Computed effects of side-chain swaps in an antibody Fv against Cupin

The target was Cupin, possibly a single domain of it: MKIYDLMNLDAEGYESRNVNVFFQNDLFKVRVIVLEAGQKIPKCQMDSFVMFYVVKGEVLLSKNDEISVLKENQAFITEPALLSMETDLGARLMGIQVKTRE

The starting Fv, with heavy (H:) and light (L:) chains each numbered sequentially and unprefixed residues reserved for the target, was: VH: EVQLVESGGGLVQPGGSLRLSCVASGLTISNYNFSWVRQAPGKGLEWVSAILPVGGSTYYSDSVKGRFTISRDSSMNTLYLQMDSLRVEDTAVYFCARHHFTDRSDGKYELRPIVYWGQGTLVTVSS VL: QSVVTQPPSVSAAPGQKVTISCSGGSFNVGGNHVSWYQQLPGTAPKLLIYDNNKRPSGIPDRFSGSKSGTSATLDITGLQTGDEADYYCGTKESSAGSYVFGGGTKLTVL

Predicted structure:
Amino acid sequence: MKIYDLMNLDAEGYESRNVNVFFQNDLFKVRVIVLEAGQKIPKCQMDSFVMFYVVKGEVLLSKNDEISVLKENQAFITEPALLSMETDLGARLMGIQVKTRE
Amino acid sequence: EVQLVESGGGLVQPGGSLRLSCVASGLTISNYNFSWVRQAPGKGLEWVSAILPVGGSTYYSDSVKGRFTISRDSSMNTLYLQMDSLRVEDTAVYFCARHHFTDRSDGKYELRPIVYWGQGTLVTVSS
Amino acid sequence: QSVVTQPPSVSAAPGQKVTISCSGGSFNVGGNHVSWYQQLPGTAPKLLIYDNNKRPSGIPDRFSGSKSGTSATLDITGLQTGDEADYYCGTKESSAGSYVFGGGTKLTVL
């Protein structure tokens, strides 16, 4: 049984996000997302259900151009959608991508 | 990248007027809380005024109420400070300042920390 | 002057620790989150600490903050000559929707 310490997992910056995947199977993928102060992630149409959980910091999240703040210890869960995010001060998140059934 | 660039400072006589501008890039100015902050030569920081995105509500320190007006023009992505009835004690560097984003869905108004500052523009009020 | 007070100056040698206090009342420091700003000579301020004790990414952990009651503290360890600057605390003033800065502290690194 392996237990993951989300705060202390070694992680690269967002540009190298694929190395931050710490679990994956046929159904879902889990990674740490690290954003530096002022960093923006451009809009991307996601093909999967997505969960973000904020481990540290906060982000401004957009889903289909509807904007909301996601704060430390909060989670966001969505069906496939057009997503973007930014942070003023830096953030660490756990991201889960879950395949759709079709 | 976010940049805030102030202009419009200069020398003006007591009783005169001046309008400061702050042009923003890398953000949409109407989405954020903004302040003007000033610093007299050799002195500390003094908050002057704020403008909110929702409804455009404005706030002023007691030292400038009735003399200064904060505003913005969303089409030009520019923040303004109209300064009327200027006094010698208004002499300062004036900074444009963007506060950290807030989620109004919380039902709370707040001025969170300032996360972006312009370079400042000097206003000198002197005979 | 400001209703939020700081010592006018502090000094220490390179490698040492300094502590800068920020004292206010229940409607500002006591009731609201405190931030700290660094202003290097001839420059605009920069945010060092937000929400009492949190660091923006890129700020080294030798800068730390805390708050108790109506008093907040900035600690700087491992002092470097480049830390020589003015330091301000800042917070909301709940009674008016305004913002207030502490009076400022000049740090000299000897």
């Amino acid at each position: 049984m392996k237990i993951y310490d989300l705060m202390n997992l070694d992680a690269e910056g967002y540009e190298s996000r694929n190395v931050n995947v710490f679990f994956q199977n046929d159904l879902f993928k889990v990674r740490v997302i690290v954003l530096e102060a002022g960093q923006k992630i451009p809009k991307c149409q996601m093909d999967s259900f997505v969960m973000f959980y904020v481990v540290k910091g906060e982000v401004l999240l957009s889903k289909n151009d509807e904007i909301s703040v996601l704060k430390e210890n909060q989670a966001f869960i969505t069906e496939p959608a057009l997503l973007s995010m930014e942070t003023d001060l830096g953030a660490r998140l756990m991201g889960i991508q879950v395949k759709t059934r079709e | 990248e976010v940049q805030l660039v102030e202009s419009g400072g200069g020398l003006v006589q007591p009783g005169g007027s001046l309008r400061l501008s702050c042009v923003a890039s890398g953000l949409t100015i109407s989405n954020y809380n903004f302040s003007w902050v000033r610093q007299a030569p050799g002195k500390g920081l003094e908050w002057v005024s704020a403008i909110l995105p929702v409804g455009g509500s404005t706030y002023y320190s007691d030292s400038v109420k009735g003399r200064f007006t904060i505003s913005r023009d969303s089409s030009m992505n520019t923040l303004y400070l109209q300064m009327d009835s200027l006094r010698v004690e208004d002499t300062a560097v004036y900074f444009c300042a963007r506060h950290h984003f807030t989620d109004r869905s919380d039902g709370k108004y707040e001025l969170r920390p300032i996360v972006y500052w312009g370079q400042g523009t000097l206003v000198t009020v002197s005979s | 002057q400001s209703v939020v007070t700081q010592p006018p100056s502090v000094s220490a040698a390179p490698g040492q620790k300094v502590t800068i206090s920020c004292s206010g009342g229940s409607f500002n420091v006591g009731g609201n989150h405190v931030s700290w700003y660094q202003q290097l000579p001839g420059t605009a301020p920069k945010l060092l600490i937000y929400d009492n004790n949190k660091r923006p990414s890129g700020i080294p952990d030798r800068f730390s903050g805390s708050k108790s009651g109506t008093s907040a503290t900035l600690d700087i360890t491992g002092l470097q000559t480049g830390d020589e600057a003015d330091y301000y605390c800042g917070t909301k003033e709940s009674s008016a929707g305004s913002y207030v800065f502490g009076g400022g502290t000049k740090l000299t690194v000897l």

All structures were modeled, and every effect on binding is a prediction rather than a measurement.

The first mutant, H:Val115Asn, was a probable severe impairment. In CDR-H3 of the starting design, the valine rested against Asp88 and Leu89 in a target loop. With asparagine, no reliable complex was obtained, suggesting that a polar amide was a poor substitute for this nonpolar contact.

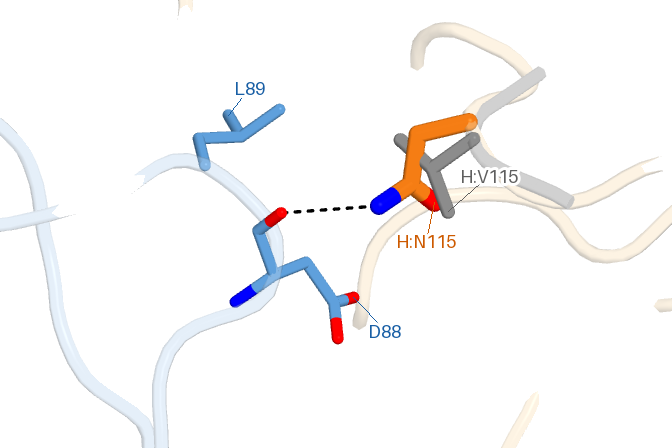
H:Val115Asn near Asp88 and Leu89, with the old side chain gray, the new one orange and target residues blue. The close-ups each come from a single predicted structure, whose polar contacts are dashed; the description keeps to bonds found in a majority of the models.

Relative to the starting design, H:Phe101Arg weakened the predicted association. This CDR-H3 phenylalanine lay against Glu58, Val59, Leu60, Val69, Thr87 and Asp88, and its backbone hydrogen-bonded to Asp88. Arginine reached only Ile67, and the H:Tyr32 hydrogen bond to Glu86 and the L:Leu47 contact with Leu89 disappeared. A flexible, charged chain probably could not cover this partly hydrophobic strand surface as a ring did.

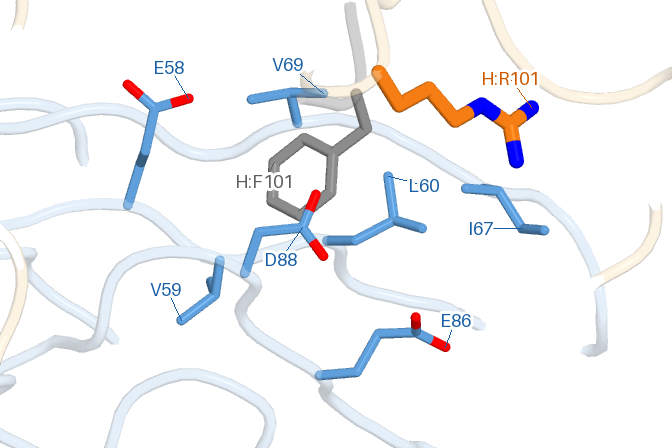
H:Phe101Arg with Glu58, Val59, Leu60, Ile67, Val69, Glu86 and Asp88.

Against the same baseline, H:His100Thr raised predicted affinity and became the current lead. The CDR-H3 histidine had hydrogen-bonded to Glu58 and Asp88 and touched Asp88 and Leu89. Threonine kept only the hydrogen bond and packing with Asp88. H:Phe101 and H:Val115 also lost contacts, while H:Asp103 gained a salt bridge to Lys71. A compact hydroxyl side chain may have suited Asp88 better, although the contacts alone did not explain the gain.

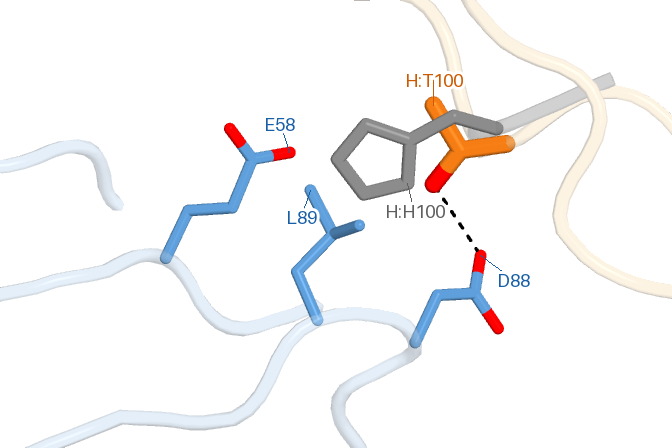
H:His100Thr with Glu58, Asp88 and Leu89.

Together, H:Leu27Glu, H:Arg112Tyr, L:Tyr50Leu and L:Lys54Tyr sharply reduced modeled binding. In the current lead, H:Arg112 of CDR-H3 formed a salt bridge with Glu58, framework L:Tyr50 leaned on Leu89, L:Lys54 of CDR-L2 grazed Glu72, and H:Leu27 had no lasting target contact. The mutant could not be placed reliably on the target. Removing positive charges opposite acidic residues was a plausible cause, but no single swap could be blamed.

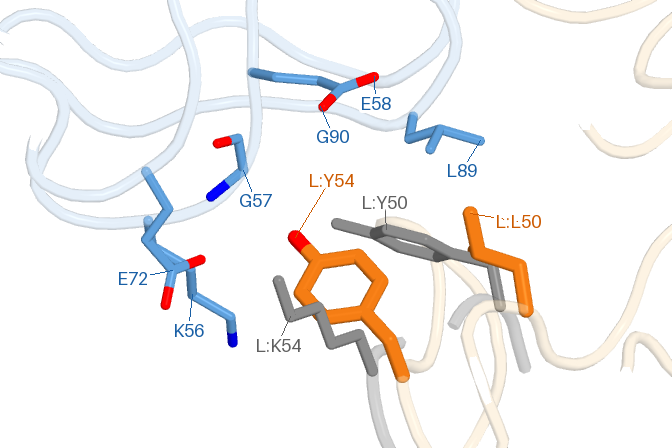
L:Lys54Tyr and L:Tyr50Leu with Lys56, Gly57, Glu58, Glu72, Leu89 and Gly90.

Adding H:Lys108Pro was expected to make binding essentially no different. Neither residue engaged the target consistently from this CDR-H3 position. Nearby, H:Asp106 replaced H:Asp103 as the salt-bridge partner of Lys71, so the loop appeared to accommodate proline with a small rearrangement. The swap was not kept.

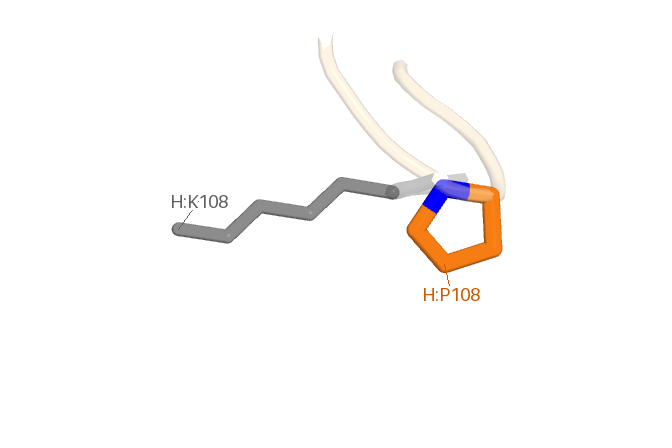
H:Lys108Pro, with no target residue close enough to be drawn.

The pair H:Gly26Ala and H:Asp103Tyr was a probable wash. In CDR-H1, alanine preserved the backbone hydrogen bond to Lys40, which required no particular side chain. In CDR-H3, tyrosine traded the Lys71 salt bridge for a hydrogen bond and packed against both Val69 and Lys71. The ring may have compensated for the lost charge, and neither swap was carried forward.

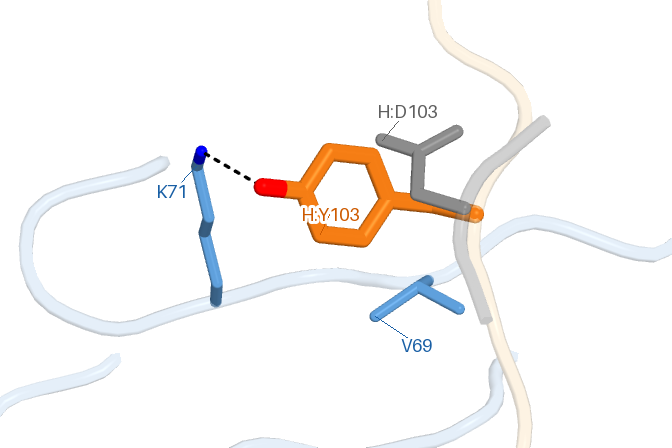
H:Asp103Tyr with Val69 and Lys71.

Relative to the current lead, L:Ser57Trp did not appreciably alter the predicted association. This CDR-L2 serine hydrogen-bonded to Glu36 and the Ala37 backbone, and shared a backbone-to-backbone hydrogen bond with Leu89. Tryptophan retained the Leu89 bond and lay against Glu36 and Ala37, while the H:Asp103 salt bridge was lost. Added packing possibly offset the missing polar contacts, and serine stayed.

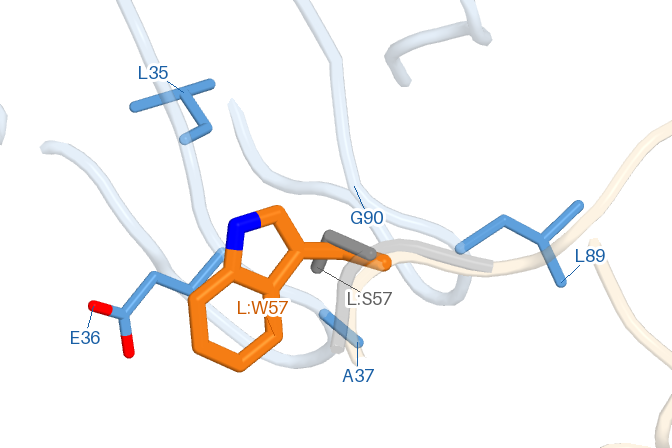
L:Ser57Trp with Leu35, Glu36, Ala37, Leu89 and Gly90.

With the current lead as the baseline, H:Asp103Glu kept predicted affinity about level and was not adopted. The longer acid only brushed Val69 and Lys71 and formed no salt bridge. As with tyrosine, losing that charge pair had little apparent cost, which argued against it being a main anchor.

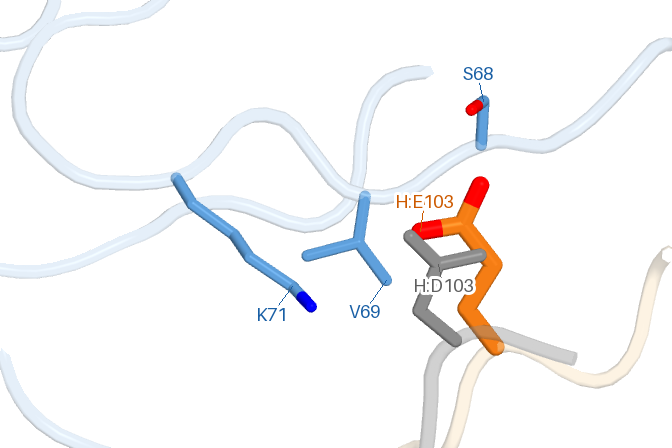
H:Asp103Glu with Ser68, Val69 and Lys71.

The swap L:Ser57Met left modeled binding much as it was and was set aside. Methionine gave up the hydrogen bonds to Glu36 and Ala37 and settled against Gly90. Serine, tryptophan and methionine all preserved the backbone bond to Leu89, suggesting that the main chain mattered more here than the side chain.

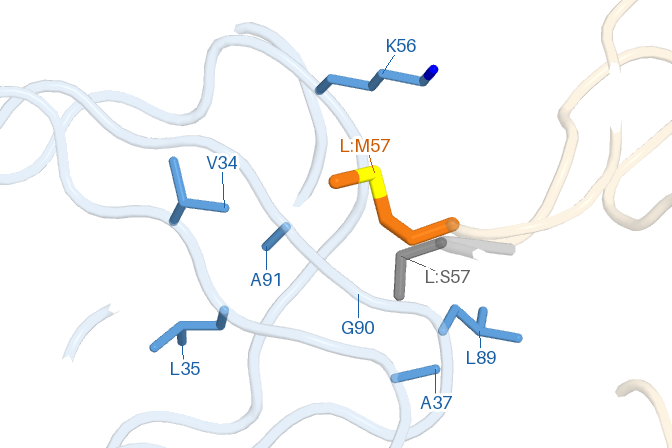
L:Ser57Met with Val34, Leu35, Ala37, Lys56, Leu89, Gly90 and Ala91.

Introducing H:Val115Leu was expected to make binding weaker. Leucine touched Asp88 as valine did, but H:Thr100 lost its hydrogen bond to that residue, even as it gained contact with Leu89 and H:Phe101 recovered contacts with Thr87 and Asp88. Hydrophobicity alone was therefore insufficient, and the longer side chain may have disturbed the fit around Asp88.

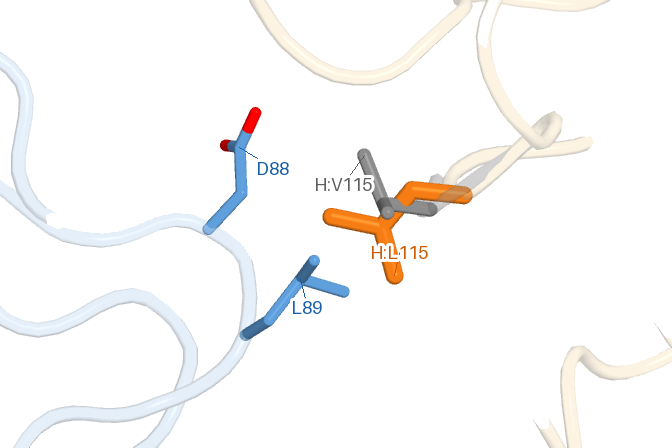
H:Val115Leu with Asp88 and Leu89.

The combination of H:Tyr32Lys, H:Thr100Ala, H:Asp103Asn and L:Pro56Ser was a probable severe impairment. The original side chains had supplied, respectively, a hydrogen bond to Glu86, a hydrogen bond to Asp88, the Lys71 salt bridge and packing on Leu89. No dependable binding arrangement emerged. Since position H:103 had tolerated other residues, the remaining swaps were likelier causes, though none was tested alone.

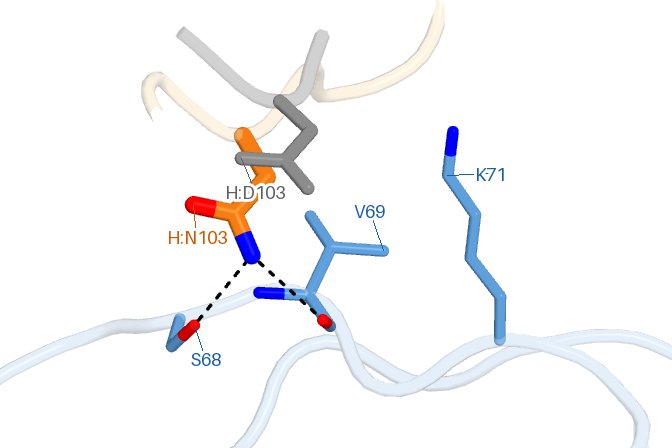
H:Asp103Asn with Ser68, Val69 and Lys71.

Relative to the current lead, H:Tyr116Leu with L:Pro56Tyr greatly weakened the predicted association. Leucine lost the faint contacts that the CDR-H3 tyrosine had made with Gly38 and Asp88. In CDR-L2, the new tyrosine kept proline's contact with Leu89 and added Ala37. These modest changes did not account for so large a decline, although losing the rigid proline or the H:116 ring may have unsettled the loops.

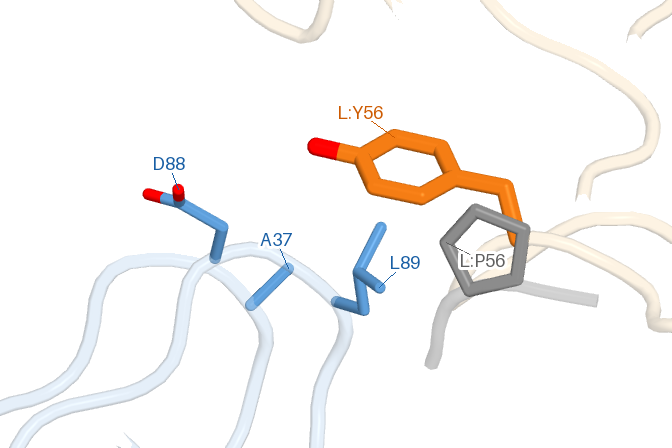
L:Pro56Tyr with Ala37, Asp88 and Leu89.

Against the same lead, H:Val115His lowered predicted affinity steeply. The valine's contact with Asp88 gave way to a model with no trustworthy placement on the target. Asparagine, leucine and histidine had now all fared worse, consistent with a confined site suited to a small, beta-branched, nonpolar residue.

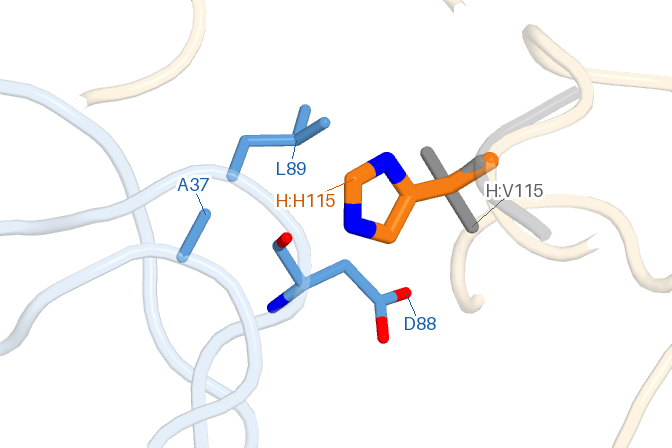
H:Val115His with Ala37, Asp88 and Leu89.

Together, H:Leu52Thr and H:Phe101Tyr boosted modeled binding, and this mutant became the current lead. Position H:52 in CDR-H2 made no persistent target contact with either residue. In the previous lead, H:Phe101 had packed only on Leu60 and Val69. Tyrosine also covered Glu58, Val59, Thr87 and Asp88, restored the main-chain hydrogen bond to Asp88 and added one to the Asp88 backbone, while H:Asp103 let go of Lys71. A ring anchored by its hydroxyl was the likelier explanation, although the two swaps were not separated.

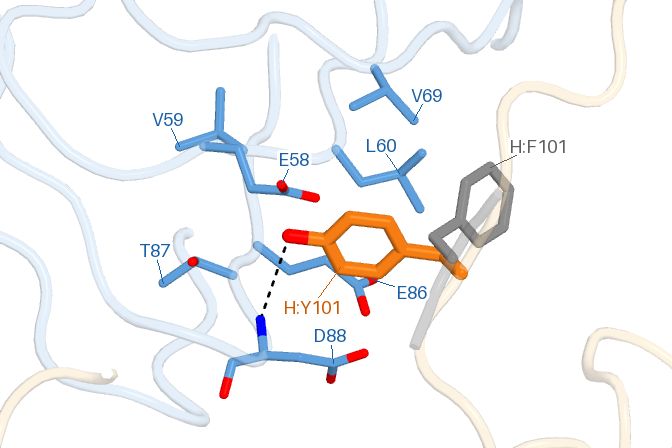
H:Phe101Tyr with Glu58, Val59, Leu60, Val69, Glu86, Thr87 and Asp88.

Adding H:Gly26Asp, H:Thr102Val, H:Asp106Thr and L:Lys92Gln was expected to make binding tighter, and all were carried forward. H:Asp26 kept the backbone hydrogen bond to Lys40 and added a salt bridge to it. H:Val102 skimmed Val69 as threonine had, and positions H:106 and L:92 stayed without regular target contact. Elsewhere, H:Asp103 gained packing on Val69, and L:Arg55 no longer sat close to the like-charged Lys56. The new charge pair was a plausible contributor, but its effect was not isolated.

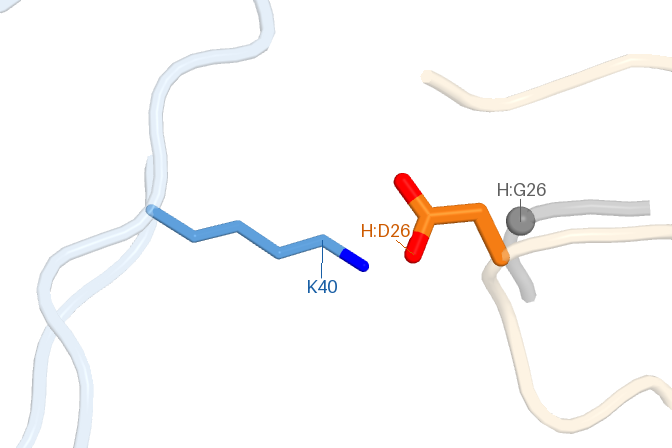
H:Gly26Asp with Lys40.

This mutant was the best overall, with a confidently modeled interface and far better predicted binding than the starting design: VH: EVQLVESGGGLVQPGGSLRLSCVASDLTISNYNFSWVRQAPGKGLEWVSAITPVGGSTYYSDSVKGRFTISRDSSMNTLYLQMDSLRVEDTAVYFCARHTYVDRSTGKYELRPIVYWGQGTLVTVSS VL: QSVVTQPPSVSAAPGQKVTISCSGGSFNVGGNHVSWYQQLPGTAPKLLIYDNNKRPSGIPDRFSGSKSGTSATLDITGLQTGDEADYYCGTQESSAGSYVFGGGTKLTVL

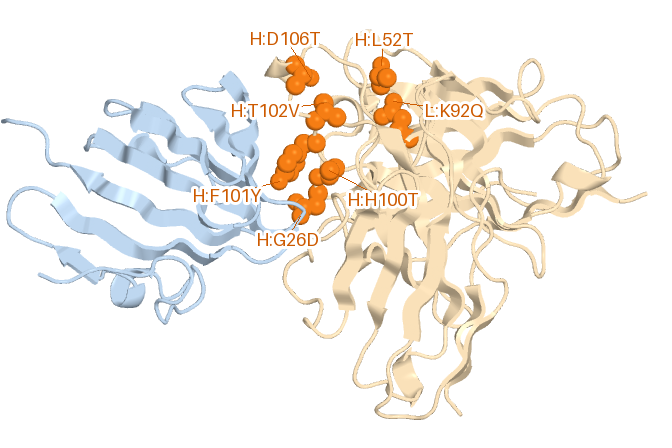
The whole final complex, with the target pale blue, the binder pale orange and side chains that differ from the start as orange spheres.

Overall, the predictions favored a binder centered on Asp88, Leu89 and the adjacent strands. They favored an aromatic ring at H:101, tyrosine in the best design, over Leu60 and Val69, together with a small hydrogen-bonding threonine at H:100 and valine at H:115 against Asp88. L:Tyr50 and L:Pro56 provided nonpolar cover for Leu89. Complementary charges surrounded this core, with H:Arg98 facing Asp88, H:Arg112 facing Glu58, L:Lys54 facing Glu72 and H:Asp26 facing Lys40, while H:Tyr32 hydrogen-bonded to Glu86. These supporting residues were not tested individually. Positions H:103, H:108 and L:57 tolerated quite different side chains, with L:57 always keeping its backbone bond to Leu89. The predictions disfavored arginine at H:101, polar or larger residues at H:115, the pairing of H:Tyr116Leu with L:Pro56Tyr, and replacing several established contacts at once.